Nanobody against a Flavobacteriaceae lipocalin-like protein: a mutation-by-mutation walk through the interface

The target is a lipocalin-like domain-containing protein from Flavobacteriaceae: MKTILLFFSFFLIVSCNSNDDDNGTPQEQHEIMATWNLTRFERGFAQPYQYVDEITWEINPDNTINVNIVDGTEVSNEMPLNISGSYNFTMSDIENELLIDDIIYKFQLSNTGEYLLIEDEIGFDADGMLLLFEKIE
The binder is a nanobody (VHH), and the starting design is: EVQLLESGGGLVQPGGSLRLSCAASGRISSSSSLAWFRQAPGKERELVSEIIGSVPIEYADSVKGRFTISRDNSKNTLYLQMNSLKPEDTAVYYCNAVVRGRGSIYNYWGQGTLVTVSS

The predicted pose of the binder on its target:
């Protein structure tokens, strides 16, 4: 845990990957490309929706997000990607910005990389919405 | 560039409370990750709590239920309310901000504030 945080938090410094064994890792696969379990949806002052293992997003290197929602889950009509299925996304040149079906979202990873926050372009502070995810291991 | 300054540490008896503050110079996005870490003598620095936006997302198991992280964006300040303090909470507490820019990640640390819990 701390070791990973140190490498990523301190010098990654990386942006150019000094791991010099060559090839800086391919994947330059952004850390958000993983499977995520939605734990919380909030908008403005409305009561938040909280979830446990009912909604997942698989964010893939082929530029898709596969959303699975367990049948019977209560899902707000205001929540993004509120129907199971596959959605297209693009990583913007602007850091921390993600376009899903051409709609702009901002995102933030936690210090450990285990949590992902996604906000709409308005931002939660301005009465927009947020989604909070936990990484599935 | 961001500078972080912690305050609010001090000496307190077991069972007491303290509130730490971390003032930031410079604007920090409401979506930035802010955290408290602590380092006890002879130990490695450990995550105490983390907040993204206005949403607390992590607490160390040893502080759950006793510590509360919060943030006031209008004052550009991060807080840690520490209740029911124990001698094991004695440490230097550090404020941390992770700010993502274009193509870069910037990790800022404060100088730390000492909390001593002792009878």
């Amino acid at each position: 845990m701390k070791t990973i945080l140190l490498f990523f938090s301190f010098f990654l410094i990386v942006s150019c990957n000094s791991n010099d064994d060559d090839n800086g890792t391919p994947q330059e696969q952004h850390e958000i490309m993983a499977t995520w379990n939605l734990t919380r949806f909030e908008r403005g002052f409305a009561q938040p929706y909280q979830y446990v293992d009912e909604i997942t997003w698989e964010i893939n290197p082929d530029n898709t997000i596969n959303v699975n929602i367990v049948d019977g889950t209560e899902v707000s009509n205001e929540m993004p990607l509120n129907i199971s299925g596959s959605y297209n996304f693009t990583m913007s040149d602007i850091e921390n910005e993600l376009l899903i079906d051409d709609i702009i979202y901002k995102f933030q990873l936690s210090n450990t990389g285990e949590y992902l926050l996604i906000e709409d372009e308005i931002g939660f502070d301005a009465d927009g919405m947020l989604l909070l995810f936990e990484k599935i291991e | 560039e961001v500078q972080l300054l912690e305050s609010g540490g001090g000496l307190v008896q077991p069972g007491g409370s303290l509130r730490l503050s971390c003032a930031a110079s410079g604007r920090i996005s409401s979506s930035s990750s802010l955290a408290w870490f602590r380092q006890a003598p002879g130990k490695e620095r450990e995550l105490v709590s983390e907040i993204i936006g206005s949403v607390p997302i992590e607490y160390a198991d040893s502080v759950k239920g006793r510590f509360t992280i919060s943030r006031d964006n209008s004052k550009n300040t991060l807080y840690l309310q520490m209740n029911s303090l124990k001698p094991e909470d004695t440490a230097v507490y550090y404020c941390n901000a992770v700010v993502r820019g274009r193509g870069s990640i910037y990790n800022y640390w404060g100088q730390g504030t000492l909390v001593t819990v002792s009878s």

Every structure and every effect below is computed, not measured: a structure prediction model scores each interface, and nobody here knows whether any of these designs really binds. Residues are numbered sequentially along each chain as shown, so the nanobody numbers won't match the usual antibody schemes.

The site on the target combines strands and loops. The strands supply greasy residues (L117, L130, L132), aromatic ones (F107, Y115) and charged ones (R40, E42, K106, E119). The loops around them are mostly polar, with a stretch from D21 to Q27, another from S110 to T112, and F124 and D125 nearby. In the starting model, the binder's CDR1 reaches this surface through S30, which hydrogen-bonds to D125, and S31, which hydrogen-bonds to E119. In CDR2, E50 packs on S110 and N111 and hydrogen-bonds to N111, I52 packs on L117, and I57 packs on S110 and Y115. Each variant below is built on the incumbent, meaning the best design so far, and replaces it only if it is predicted to do better.

V98N, in CDR3, is predicted to leave the nanobody a stronger binder. The old valine only grazes the target's Q108. The new asparagine grazes both Q108 and N111, and elsewhere the binder's R27 picks up a salt bridge with D125. A polar side chain probably suits these two polar neighbors better than a greasy one, though the R27 contact may also contribute. V98N is carried forward.

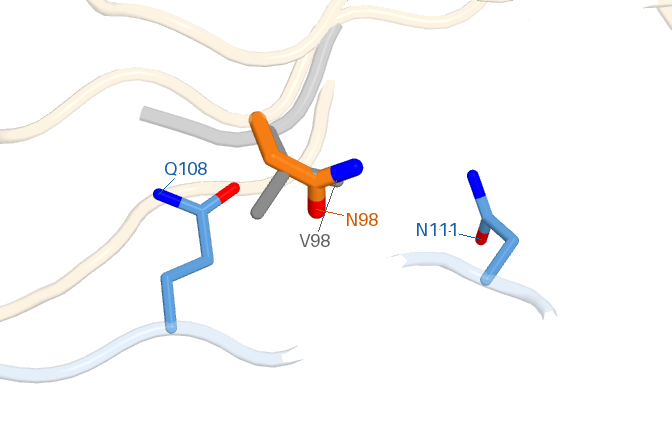
Close-up of V98N near target residues Q108 and N111, with the old side chain in gray, the new one in orange and the target's residues in blue. Throughout, dashed lines are the polar contacts of just the one model drawn; the description keeps to bonds found in a majority of the models.

The interaction made by the R100H variant is predicted to lose strength against the incumbent. In CDR3, R100 packs on the target's K106, forms a salt bridge with E119 and hydrogen-bonds to the backbone of D120 and E121. H100 instead packs on Q108 and hydrogen-bonds to it. I57 gains packing on L132, but R27 and S29 lose their contacts with D125. Histidine is shorter and usually carries less positive charge, so it is probably a poor stand-in here. R100 stays.

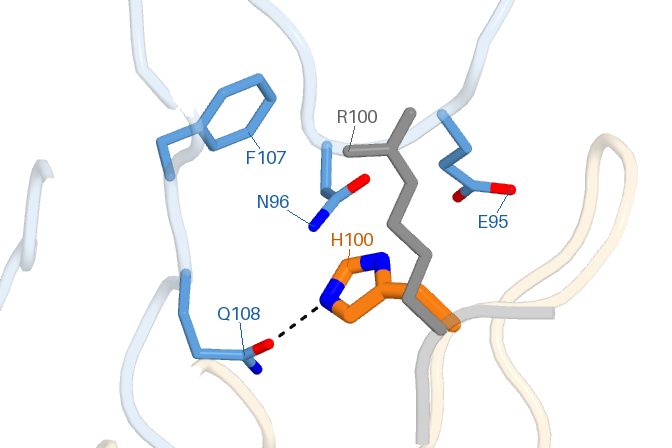
Close-up of R100H, with target residues E95, N96, F107 and Q108.

In comparison to the incumbent, the binder carrying N98G is expected to show a loss of affinity for the target. This revisits the CDR3 position that now holds asparagine. N98 lightly touches Q108 and N111, while G98 keeps only a light touch on N111. Glycine has no side chain to offer those polar residues, which is a likely part of the cost. The binder also sits differently on the target, so the local change may not be the whole story. N98 stays.

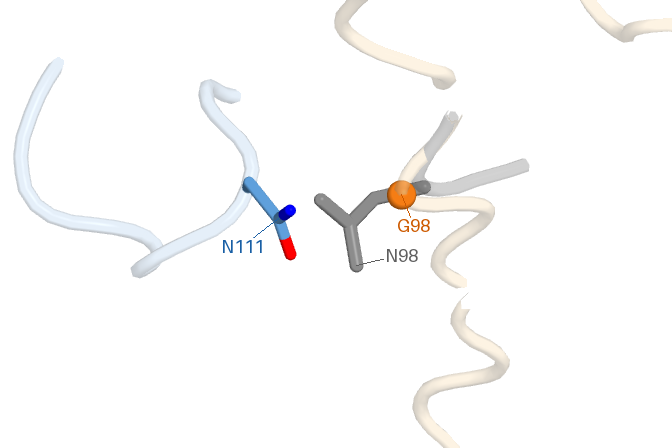
Close-up of N98G, with target residue N111.

For binding to the target, the CDR2 pair I52G and V55L is predicted to be very harmful. In the incumbent, I52 packs on L117 and L132, and V55 packs on L132. With both mutations in place, the model no longer settles on a reliable placement, so there are no new contacts to interpret. Losing the isoleucine side chain from a greasy patch is a plausible cause, but the two mutations arrive together and nothing here separates them. Neither is kept.

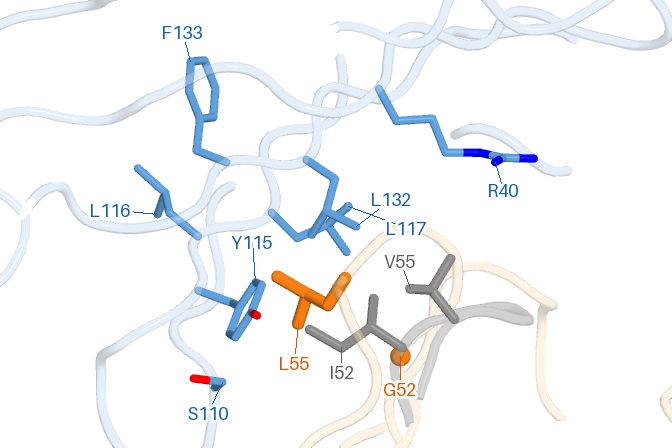
Close-up of I52G and V55L, with target residues R40, S110, Y115, L116, L117, L132 and F133.

E58R, in CDR2, is predicted to render the binder less sticky toward the target. E58 packs on T112 and hydrogen-bonds to it. R58 trades that for a salt bridge with the target's E114 and packing on Y115. Locally that looks like a fair exchange, but the binder shifts, and R27, S29 and S30 all lose their contacts with D125. Those losses may outweigh the new charge pair, even though S33, S54 and V55 gain contacts. E58 stays.

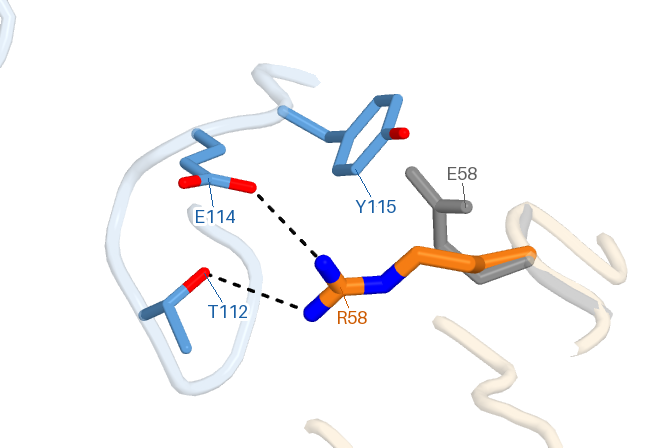
Close-up of E58R, with target residues T112, E114 and Y115.

In the I52W variant, the interaction with the target is predicted to be greatly weakened. I52 in the incumbent packs on the target's L117 and L132. With tryptophan there, the model finds no placement it can stand behind, so the new side chain's contacts can't be read. Tryptophan is greasy too, so size is the likelier problem: it may simply be too bulky for this spot. I52 stays.

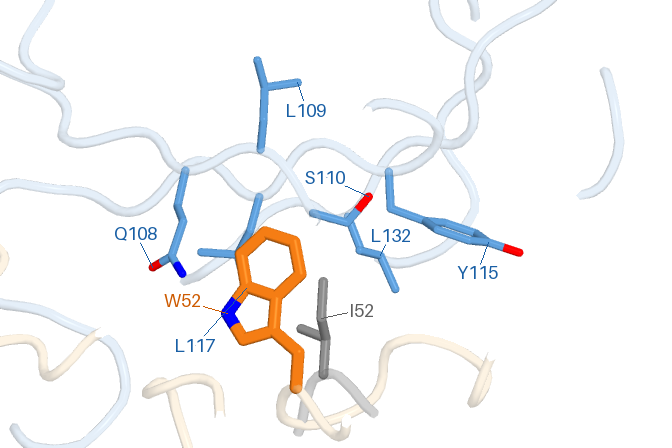
Close-up of I52W, with target residues Q108, L109, S110, Y115, L117 and L132.

I52Y, at the same CDR2 position, is predicted to leave the nanobody a much weaker binder. The contacts at stake are again those of I52 with L117 and L132, and again the model gives no dependable placement for the variant. Tyrosine is a large aromatic residue with a polar hydroxyl, and either feature could count against it beside two leucines. I52 stays.

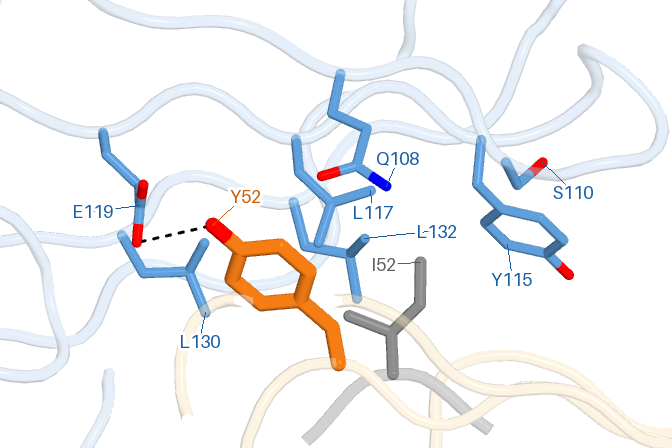
Close-up of I52Y, with target residues Q108, S110, Y115, L117, E119, L130 and L132.

The interaction made by the I105V variant is predicted to lose strength against the incumbent. In CDR3, I105 packs on the target's N96 and Q108. V105 has only a slight touch on E95, and S29 loses its hydrogen bond to D125. Valine is one carbon smaller than isoleucine, so reduced reach is a reasonable explanation. I105 stays.

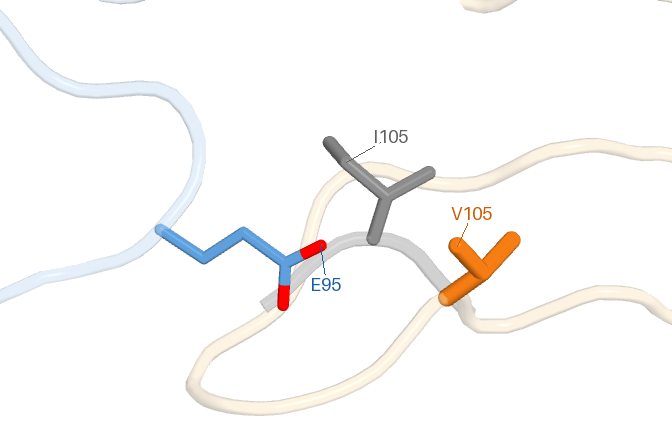
Close-up of I105V, with target residue E95.

In comparison to the incumbent, the binder carrying S30Y is expected to show a gain in affinity for the target. In CDR1, S30 hydrogen-bonds to D125 through both its side chain and its backbone. Y30 keeps the backbone bond and adds a hydrogen bond to E42, along with packing on E42, F124 and L130. A large aromatic side chain with a polar hydroxyl probably suits this mix of greasy and charged neighbors. S29 loses its bond to D125 along the way. S30Y is carried forward.

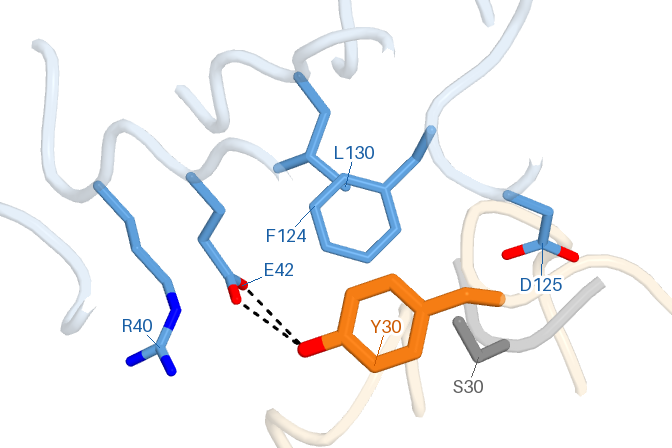
Close-up of S30Y, with target residues R40, E42, F124, D125 and L130.

For binding to the target, S31R, also in CDR1, is predicted to be very harmful. S31 hydrogen-bonds to the target's E119. R31 forms a salt bridge with E119, which sounds like an upgrade, but it also packs on K106, another positive residue. The binder shifts, R27 loses its contacts with D125, and Y30 loses its hydrogen bond to E42. Crowding two positive charges together may be part of the trouble. S31 stays.

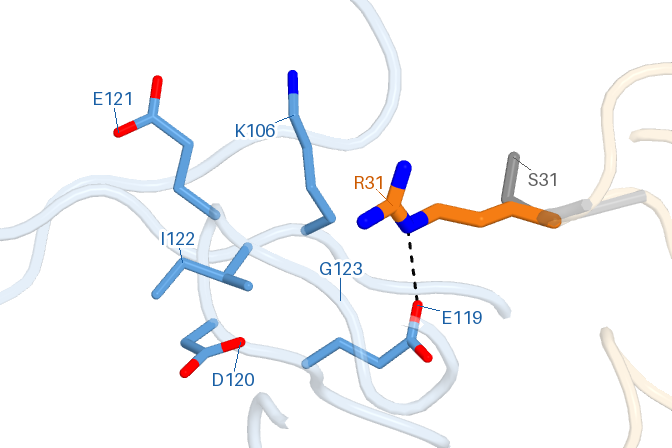
Close-up of S31R, with target residues K106, E119, D120, E121, I122 and G123.

E58S in CDR2 and N107S in CDR3, made together, are predicted to render the binder stickier toward the target. E58 packs on T112, while S58 has no steady contact. N107 has no steady contact, while S107 forms backbone-to-backbone hydrogen bonds with G24 and T25. The binder shifts: S31 gains packing on L117 and E119, I52 regains L132, and R100 gives up its salt bridge with E119. This variant alone can't say which mutation matters. Both are carried forward.

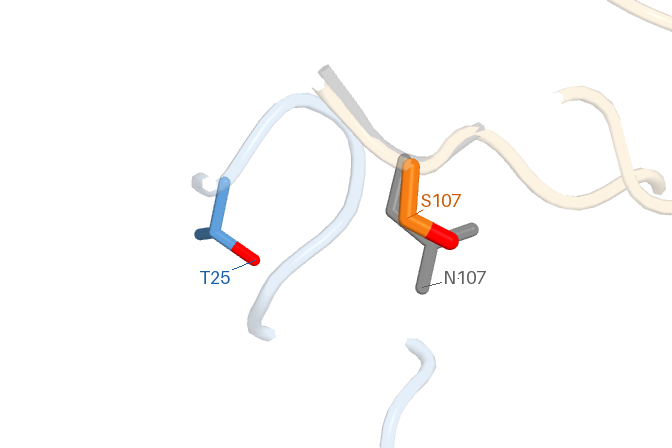
Close-up of N107S, with target residue T25.

In the S58E variant, the interaction with the target is predicted to be preserved. This puts the original CDR2 glutamate back while keeping S107. S58 makes no steady contact, E58 only skims T112 and Y115, and R27 loses its salt bridge with D125. Since restoring E58 changes little, the gain from the previous pair probably comes from N107S. The incumbent keeps S58.

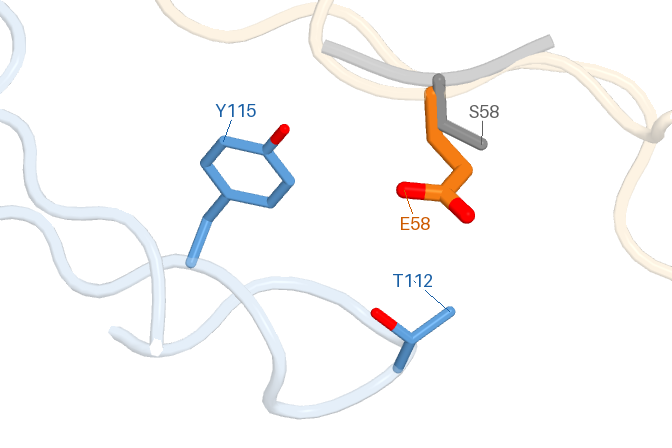
Close-up of S58E, with target residues T112 and Y115.

S32Y, in CDR1, is predicted to leave the nanobody a much weaker binder. Both S32 and Y32 make only a glancing contact with the target's Q108, so the contacts at this position don't explain the size of the drop. What does change is the placement of the whole binder. The bulkier tyrosine may be hard to accommodate here, but that is a guess. S32 stays.

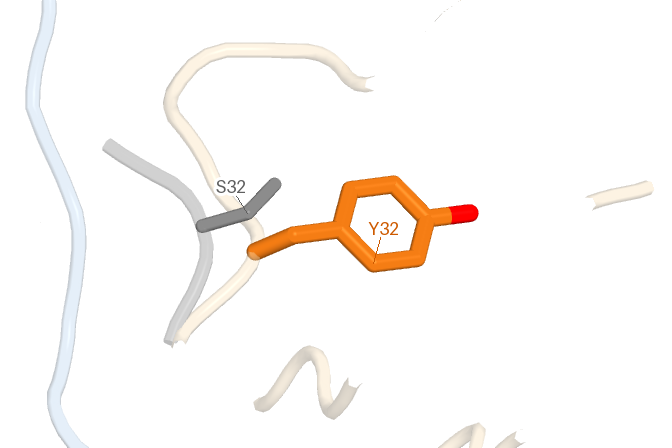
Close-up of S32Y, where no target residue is close enough to be drawn.

The interaction made by the variant with S33N in CDR1 and I105V in CDR3 is predicted to lose strength against the incumbent. N33 skims more of the target than S33 does, adding L109 and S110 to Q108 and N111. V105 keeps the backbone pairing with Q27 and the packing on Q27 and Q108, but loses N96. S31 and I52 also stop packing on L117. The smaller valine is a plausible contributor, as I105V alone also does worse in an earlier background, but S33N is never tested by itself. Neither is kept.

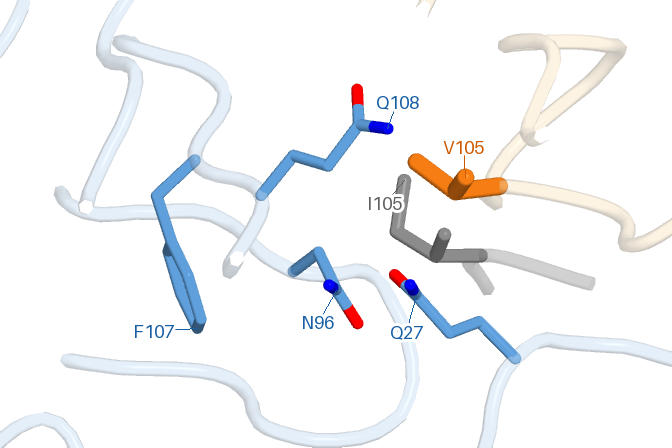
Close-up of I105V, with target residues Q27, N96, F107 and Q108.

In comparison to the incumbent, the binder carrying S104G is expected to show a gain in affinity for the target. In CDR3, S104 hydrogen-bonds to E95. G104 instead forms a backbone-to-backbone hydrogen bond with I94. R27 loses its salt bridge with D125, and N98 loses its hydrogen bond to Q27. Glycine's small size and flexibility may favor the backbone contact. S104G is carried forward.

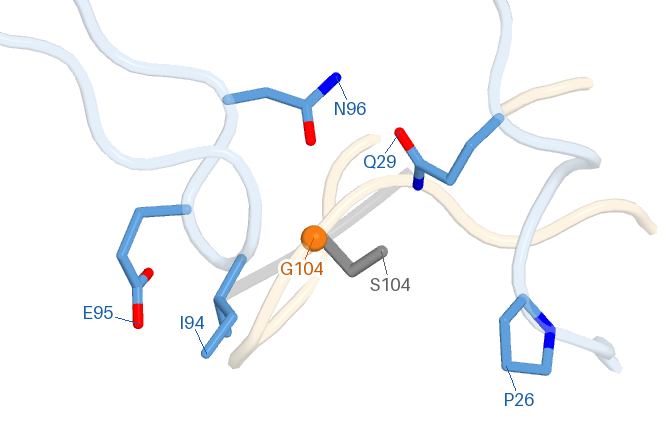
Close-up of S104G, with target residues P26, Q29, I94, E95 and N96.

For binding to the target, R100Q is predicted to be harmful. R100 now hydrogen-bonds to the backbone of E95, N96 and F107 and packs on K106, despite the like charge. Q100 only brushes those four residues. N98 regains its bond to Q27 but loses the one to N111, and S31 and Y106 each lose some packing. Glutamine is shorter and uncharged, so it probably can't replace what arginine does here. R100 stays.

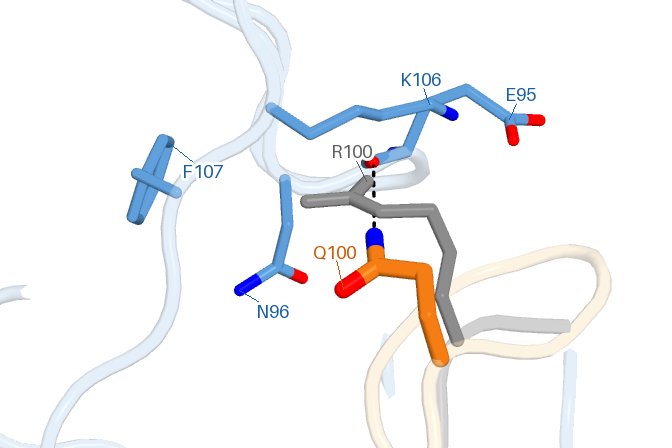
Close-up of R100Q, with target residues E95, N96, K106 and F107.

Y106P, in CDR3, is predicted to render the binder less sticky toward the target. Y106 packs on G24, T25 and P26, while P106 has no steady contact at all. R27 regains its salt bridge with D125, but S31, I57 and N98 each lose a contact. Proline lacks the broad aromatic ring that covers this loop, which likely accounts for some of the loss. Y106 stays.

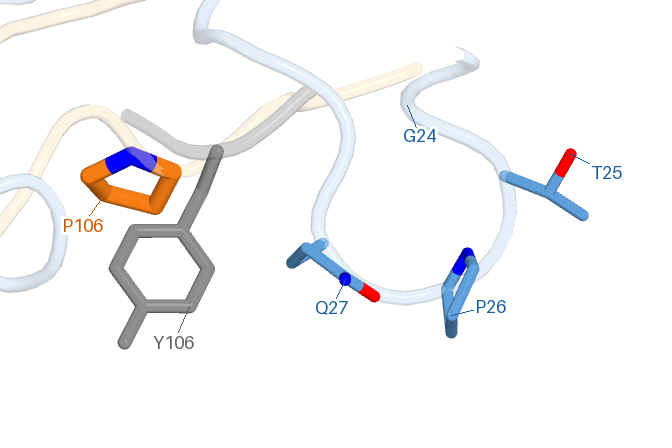
Close-up of Y106P, with target residues G24, T25, P26 and Q27.

The overall best is therefore the S104G variant, which carries S30Y, E58S, V98N, S104G and N107S relative to the start and is predicted to bind far better than it: EVQLLESGGGLVQPGGSLRLSCAASGRISYSSSLAWFRQAPGKERELVSEIIGSVPISYADSVKGRFTISRDNSKNTLYLQMNSLKPEDTAVYYCNANVRGRGGIYSYWGQGTLVTVSS

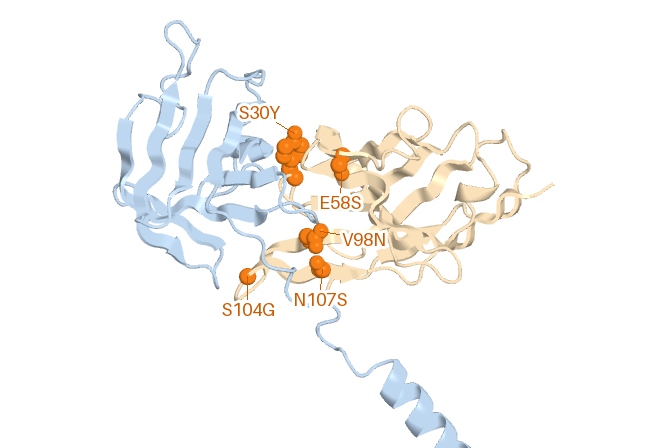
The whole final complex, with the target in pale blue, the binder in pale orange and the side chains that differ from the start shown as orange spheres.

So what does this target want from a binder? The predictions favor a medium-sized greasy residue at position 52, facing L117 and L132. Isoleucine holds up, both large aromatics fail badly, and glycine fails too, though only alongside V55L. Position 105 favors isoleucine over valine, with the caveat that one of its two tests includes S33N.

In CDR1, position 30 favors tyrosine, which can both pack on F124 and L130 and hydrogen-bond to E42. Its neighbors 31 and 32 favor staying as small serines: arginine at 31 and tyrosine at 32 are both predicted to cost a lot. A new salt bridge is no guarantee of a gain, as S31R and E58R both show.

In CDR3, position 100 favors a long, positive arginine over histidine or glutamine, and position 98 favors polar asparagine over valine or glycine. Position 106 favors an aromatic side chain over proline against the G24 to P26 loop. Serine at 107 and glycine at 104 both come with backbone pairing to the target, although glycine is the only replacement tried at 104. Position 58 tolerates serine or glutamate, but not arginine. E50 and I57 also hold steady places in the final model, but neither is mutated here, so their importance remains an assumption.